# Antibody Fv substitutions against a DUF7574 domain-containing protein

The target is a DUF7574 domain-containing protein from unclassified Caudoviricetes.

Target sequence: MALVTKFNYETMTNEAVPGTEDFIAVHDFYGGGYDWSSFHAYYSPSARRFFWYTDSGCSCYGPMESVDSIGDFEVGSREDLIRAWNAWAVVTRDYDVTLDEKISGALEIRRFKEAA

Starting Fv, numbered sequentially along each chain: VH: DVQLQESGPSLVKPSQTLSLTCSVTGDSITRGFWSWIRKFPGNRLEYMGFVLTKGKAVYNPSLKSRISITRDTSKNQYYLDLNSVTTEDTATYYCANHNGEYWGQGTLVTVSA VL: DIVLTQSPATLSVTPGNSVSLSCRASQSVDDDLHWYQQKSHESPRLLIKYANQLQSGIPSRFSGSGSGTDFTLSINSVETEDFGMYFCQQPNKRNITFGGGTKLEIK

However plausible they seem, all structures and binding effects here are computed predictions, not measurements.

Mutant 1. Heavy-chain F33L replaces a CDR-H1 ring that rests against target Tyr30, Trp36, Ser59 and Gly62. The mutant ranks worse than the starting design, which remains the baseline. No reliable complex emerges, but in this binding arrangement leucine may cover the aromatic patch less well than phenylalanine.

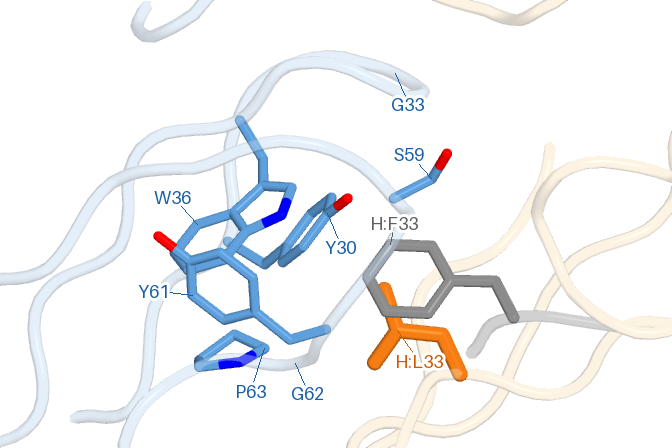
Heavy-chain F33L beside target Tyr30, Trp36, Ser59 and Gly62, with the old side chain gray, the new one orange and target residues blue. The close-ups each come from a single predicted structure, whose polar contacts are dashed; only those that persist from model to model count as bonds in the text.

Mutant 2. Heavy-chain R31G/F33M/L52F is combined with light-chain R94Y. Beyond the Phe33 patch, this involves heavy-chain Arg31 on target Tyr9, heavy-chain Leu52 on target Tyr30 and light-chain Arg94 on target Thr98. The set is predicted to be deleterious. Its placement is uncertain, and no single substitution can be blamed.

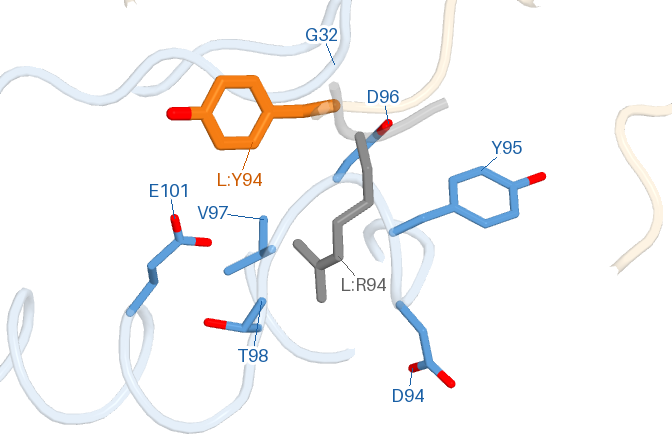
Light-chain R94Y, overlaid on the earlier pose, near target Asp96, Thr98 and Glu101.

Mutant 3. Heavy-chain F33E/V58I accompanies light-chain N92D/R94G. Both original heavy-chain residues touch target Tyr30, while light-chain Asn92 hydrogen-bonds to target Gly33, Tyr34 and Asp35, and light-chain Arg94 meets target Thr98. The mutant is predicted to bind worse. Its contacts are unresolved, though new carboxylates beside an aromatic patch and target Asp35 could be unfavorable.

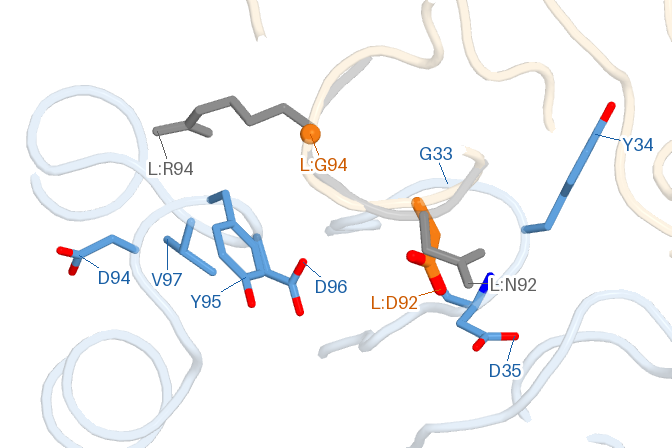
Light-chain N92D/R94G, overlaid on the earlier pose, with target Gly33, Tyr34, Asp35 and Asp96.

Mutant 4. Light-chain P91D changes a CDR-L3 proline that lies against target Tyr34 and shares a backbone hydrogen bond with it. The substitution is expected to hurt. There is no dependable structure, but losing the ring may loosen the loop and remove a nonpolar surface for the tyrosine.

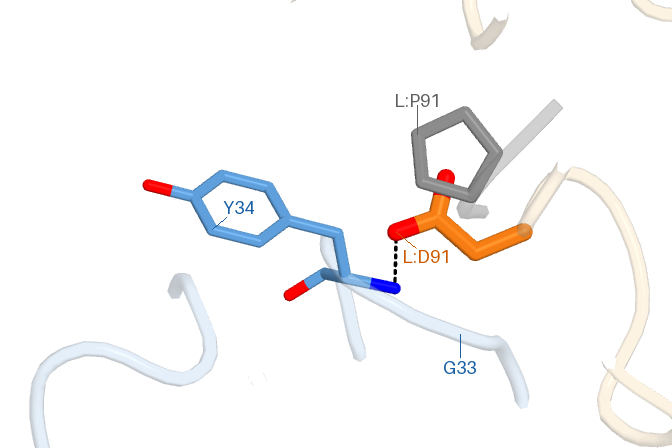
Light-chain P91D with target Gly33 and Tyr34.

Mutant 5. Heavy-chain F50L alters a CDR-H2 residue in contact with target Tyr30 and Gly33. It ranks worse than the baseline. The Fv cannot be placed with confidence, so it is only an inference that leucine lacks the reach and flat face this site prefers.

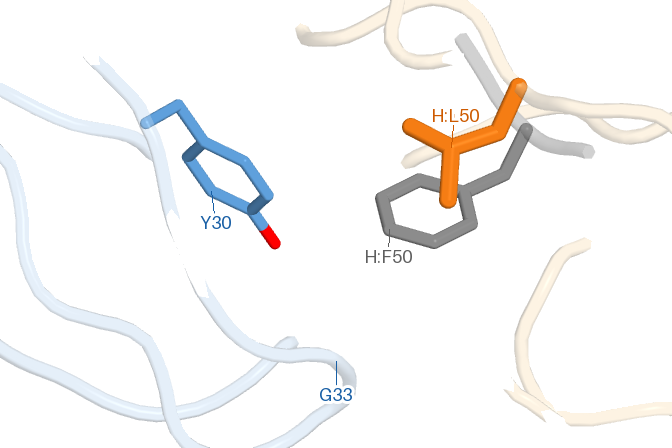
Heavy-chain F50L with target Tyr30 and Gly33.

Mutant 6. Heavy-chain N97T replaces a CDR-H3 residue that only grazes target Tyr34. Predicted binding is worse, with no trustworthy pose. So marginal a contact does not explain the result, although a branched threonine might disturb the loop.

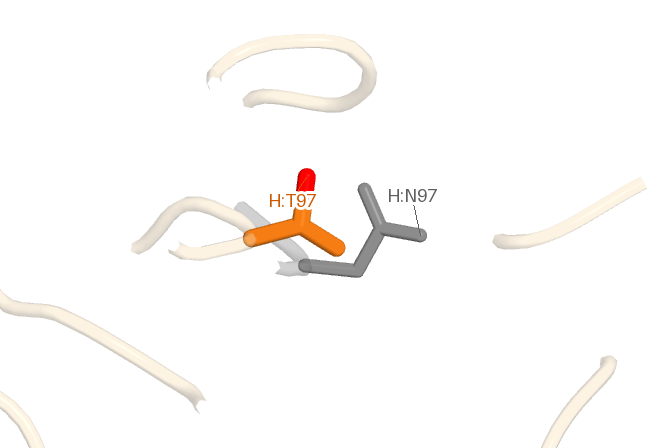
Heavy-chain N97T, with no target residue close enough to draw.

Mutant 7. Heavy-chain T30S/R31K/F33Y/L52F makes fairly conservative exchanges. Thr30 brushes target Phe7, Arg31 lies on target Tyr9, and Phe33 and Leu52 share target Tyr30. Together the substitutions are expected to hurt. The geometry is unsettled, and crowding by the enlarged side chains is just one possibility.

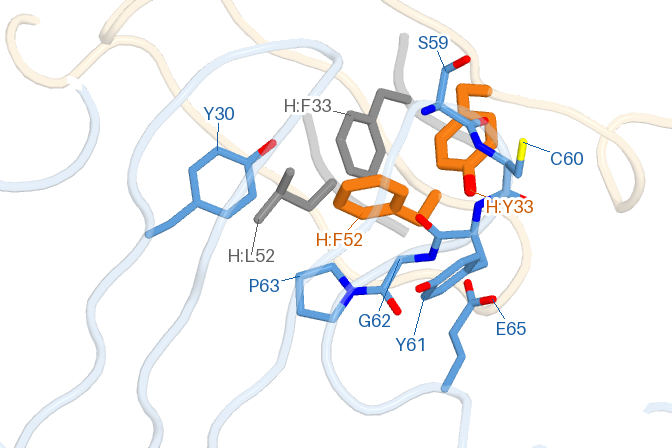
Heavy-chain F33Y/L52F with target Tyr30, Ser59, Tyr61 and Pro63.

Mutant 8. Light-chain N92A removes the amide from a residue that hydrogen-bonds along target Gly33, Tyr34 and Asp35. This is predicted to be deleterious. No clear pose results, but a methyl group cannot make the amide's hydrogen bonds, which is the likely cost.

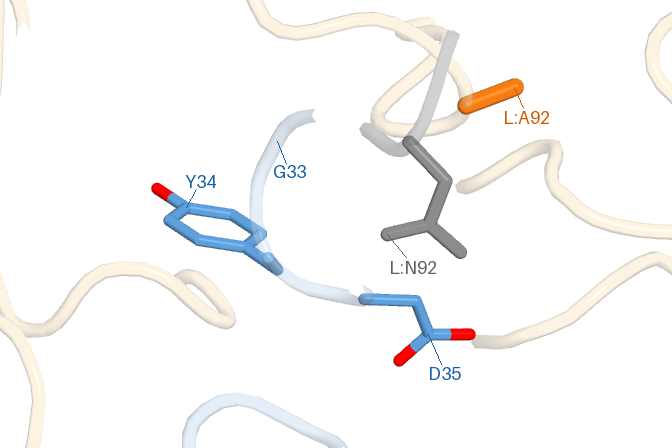
Light-chain N92A, overlaid on the earlier pose, with target Gly33, Tyr34 and Asp35.

Mutant 9. Light-chain P91V puts a nonpolar residue in place of the proline against target Tyr34. The mutant ranks worse, and its contacts cannot be assigned. Since aspartate and valine both lose ground, proline's shape or backbone restraint probably matters more than hydrophobicity alone.

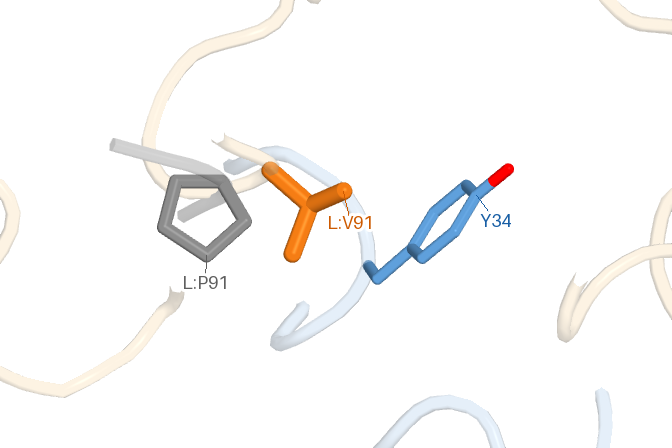
Light-chain P91V with target Tyr34.

Mutant 10. Light-chain D30S removes a CDR-L1 charge at the fringe of target Arg93 and Tyr95. It is predicted to bind far better and becomes the baseline. The serine has no stable target contact, but the pose shifts. Light-chain Asp32 leaves its like-charge encounter with target Asp35 and hydrogen-bonds to the target Tyr34 backbone, while light-chain Val29 settles on target Tyr95. Heavy-chain Phe33 trades target Tyr30 for Tyr61, and heavy-chain Lys56 loses its bond to the target Asp28 backbone. The benefit seems indirect, perhaps arising from a pose with less acidic repulsion.

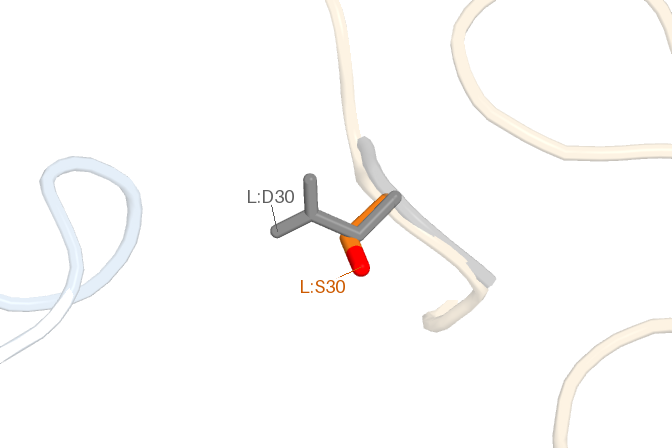
Light-chain D30S, with the old binder overlaid on the new pose and no target residue close enough to draw.

Mutant 11. Heavy-chain F33L is made in the shifted complex, where the ring touches target Ser59, Tyr61 and Gly62. Here it is predicted to be beneficial and is carried forward. Leucine keeps only target Tyr61, while heavy-chain Thr53 and His98 lose their packing against target Tyr61 and Ser59, respectively. These losses do not explain the gain. The contrast with mutant 1 suggests that this position's preference depends on the pose.

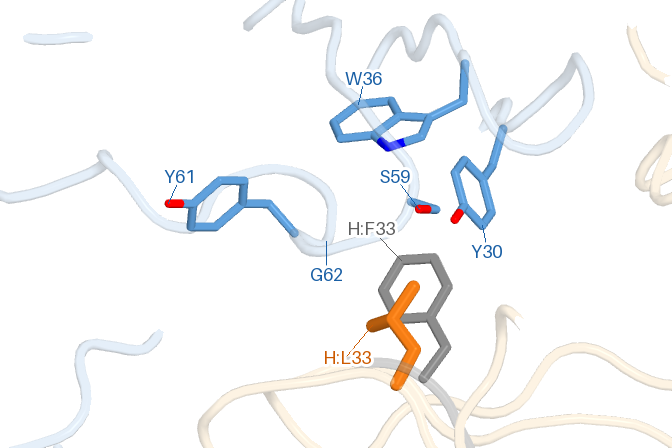
Heavy-chain F33L with target Ser59, Tyr61 and Gly62.

Mutant 12. Heavy-chain R31M swaps the arginine lying on target Tyr9 for an uncharged side chain. The mutant ranks worse. Methionine instead meets target Phe7 and Glu65, and heavy-chain Asp27, Ser28 and Thr30 gain contacts with target Tyr9, Phe7 and Asn14, respectively. However, heavy-chain Thr30, Leu33 and Leu52 come away from target Phe7, Tyr61 and Pro63. That lost packing may outweigh the gains.

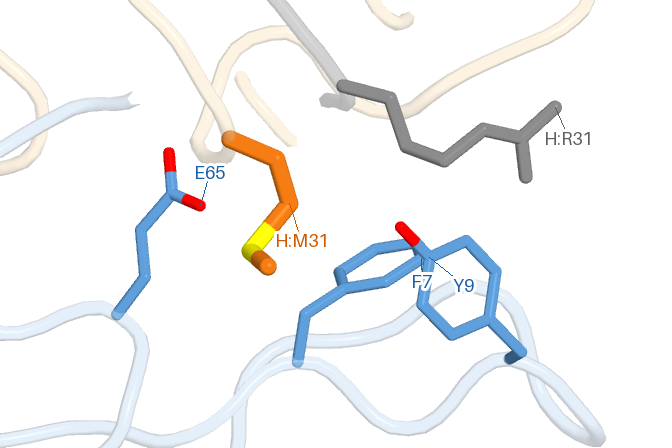
Heavy-chain R31M with target Phe7, Tyr9 and Glu65.

Mutant 13. Heavy-chain G32N joins light-chain V29K/Y50G/K93V. Heavy-chain Gly32 skims target Cys60. On the light chain, Val29 touches target Tyr95, Tyr50 lies against target Tyr34 and bonds to Asp35, and Lys93 runs along target Tyr30 to Gly33. The combination is predicted to be strongly deleterious and yields no credible complex. Removing the tyrosine's ring and hydroxyl is a plausible cause, but its effect is not isolated.

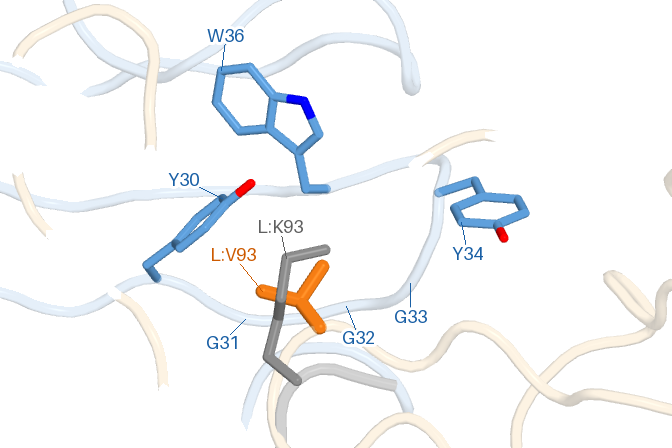
Light-chain K93V, overlaid on the earlier pose, with target Tyr30, Gly31, Gly32 and Gly33.

Mutant 14. Light-chain V29T gives the valine on target Tyr95 a polar replacement of similar shape. It is predicted to be neutral, and the baseline keeps valine. Threonine scarcely reaches the ring, suggesting that this contact contributes little.

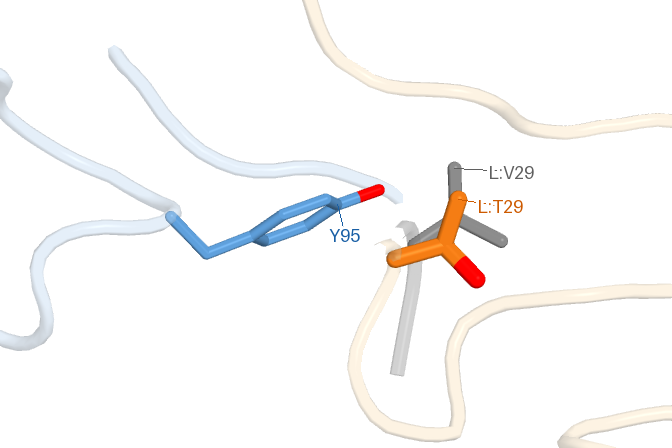
Light-chain V29T with target Tyr95.

Mutant 15. Heavy-chain L33S shortens the side chain that touches target Tyr61. The mutant ranks about level with the baseline and is not adopted. Serine makes no lasting target contact, so leucine's packing appears dispensable in this background.

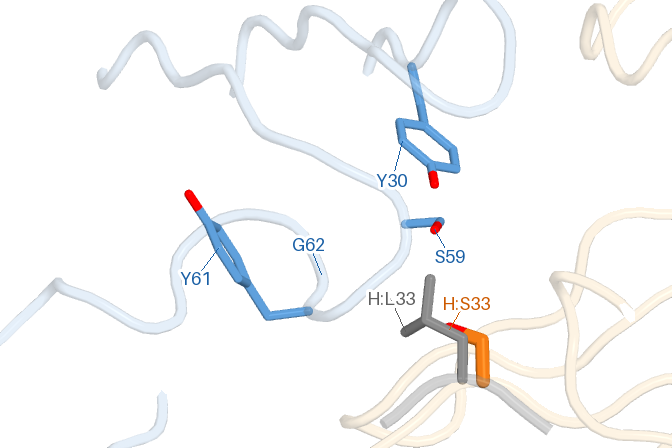
Heavy-chain L33S with target Tyr30, Ser59, Tyr61 and Gly62.

Mutant 16. Heavy-chain L33F/F50Y/K54L is paired with light-chain K93A. In the baseline, heavy-chain Leu33 touches target Tyr61, heavy-chain Phe50 touches target Tyr30, and heavy-chain Lys54 bonds to the backbone of target Thr5 and Met64. Light-chain Lys93 follows target Tyr30 to Gly33. The set is expected to help and becomes the baseline. On the heavy chain, Phe33 now covers target Trp36, Ser59, Tyr61 and Gly62, with a backbone bond to Ser59. Heavy-chain Tyr50 hydrogen-bonds to target Tyr30, and the heavy-chain Leu54 backbone to target Asn14. Light-chain Ala93 retains contact with target Tyr30 and the backbone bond to target Gly32. Heavy-chain Thr53 also gains target Gly62, and heavy-chain Thr73 reaches target Phe7 and Met12. Broader heavy-chain contact may explain the improvement, though no substitution earns the credit alone.

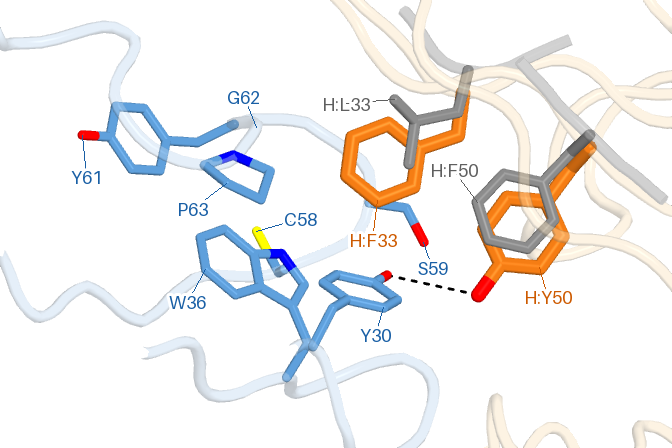
Heavy-chain L33F/F50Y with target Tyr30, Trp36, Ser59, Tyr61 and Gly62.

Mutant 17. Heavy-chain L52V shortens the leucine spanning target Tyr30 and Pro63. The mutant is predicted to bind far worse. Valine holds neither contact, and the hydrogen bonds from heavy-chain Phe33, Leu54 and Thr73 to target Ser59, Asn14 and Met12 disappear. Heavy-chain Arg31 and Gly32 pick up target Glu65, and heavy-chain Phe33 picks up target Tyr30, apparently without compensating. Leucine's reach probably helps seat the surrounding loops.

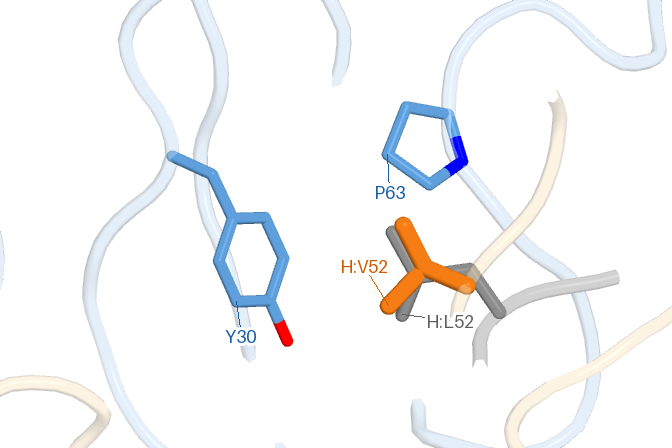
Heavy-chain L52V with target Tyr30 and Pro63.

Mutant 18. Heavy-chain F33P replaces the residue that covers target Trp36, Ser59, Tyr61 and Gly62 and bonds to the Ser59 backbone. It ranks worse, leaving the baseline unchanged. Proline only brushes target Tyr30, Tyr61 and Gly62. Heavy-chain Tyr50 exchanges its hydrogen bond to target Tyr30 for packing, heavy-chain Leu52 loses target Pro63, and bonds around target Glu65 rearrange. Given that serine was tolerated earlier, proline's constrained backbone and missing amide hydrogen may matter as well as the lost aromatic ring.

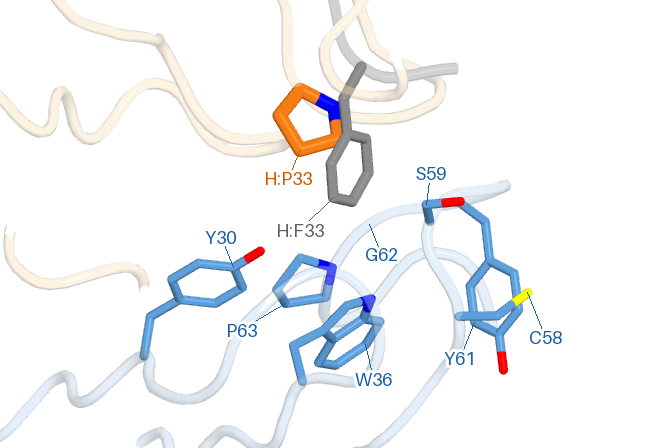
Heavy-chain F33P with target Tyr30, Trp36, Ser59, Tyr61 and Gly62.

The best design is mutant 16, which carries heavy-chain F50Y/K54L and light-chain D30S/K93A, with heavy-chain position 33 back at phenylalanine. It is predicted to bind far better than the start, and its interface is modelled with confidence.

Final sequences: VH: DVQLQESGPSLVKPSQTLSLTCSVTGDSITRGFWSWIRKFPGNRLEYMGYVLTLGKAVYNPSLKSRISITRDTSKNQYYLDLNSVTTEDTATYYCANHNGEYWGQGTLVTVSA VL: DIVLTQSPATLSVTPGNSVSLSCRASQSVSDDLHWYQQKSHESPRLLIKYANQLQSGIPSRFSGSGSGTDFTLSINSVETEDFGMYFCQQPNARNITFGGGTKLEIK

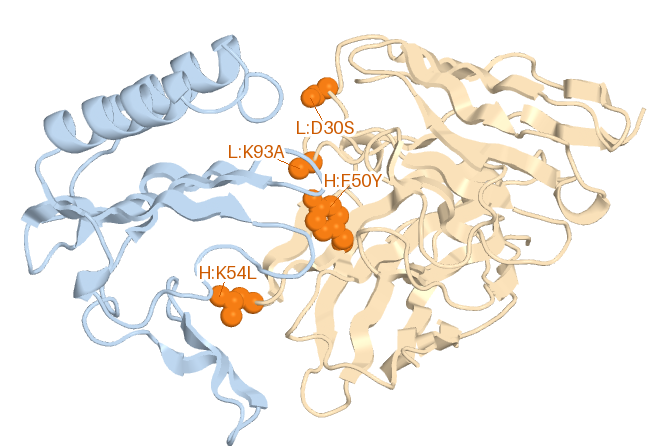
The final complex, with the target pale blue, the binder pale orange and side chains that differ from the start as orange spheres.

The predictions favor a binder that surrounds target Tyr30 and Tyr34. At Tyr30, they favor an aromatic residue at heavy-chain 50 and leucine's nonpolar reach at heavy-chain 52, with heavy-chain Val58 alongside. Target Tyr34 sits among heavy-chain His98 and Asn99 and light-chain His34, Tyr50 and Pro91, with hydrogen bonds from light-chain Tyr36 and Gln89. Of these, only Pro91 is tested alone, and like light-chain Asn92 it is preferred over its replacements in the starting design. Heavy-chain Lys56 and light-chain Arg94 supply positive partners for target Asp28 and Glu101.

A small neutral serine is favored over aspartate at light-chain 30, and alanine suffices to keep the backbone bond at light-chain 93. Heavy-chain 33 depends on context, with phenylalanine fitting the final pose. The predictions argue against proline there, methionine at heavy-chain 31, threonine at heavy-chain 97 and smaller side chains at heavy-chain 50 or, especially, 52.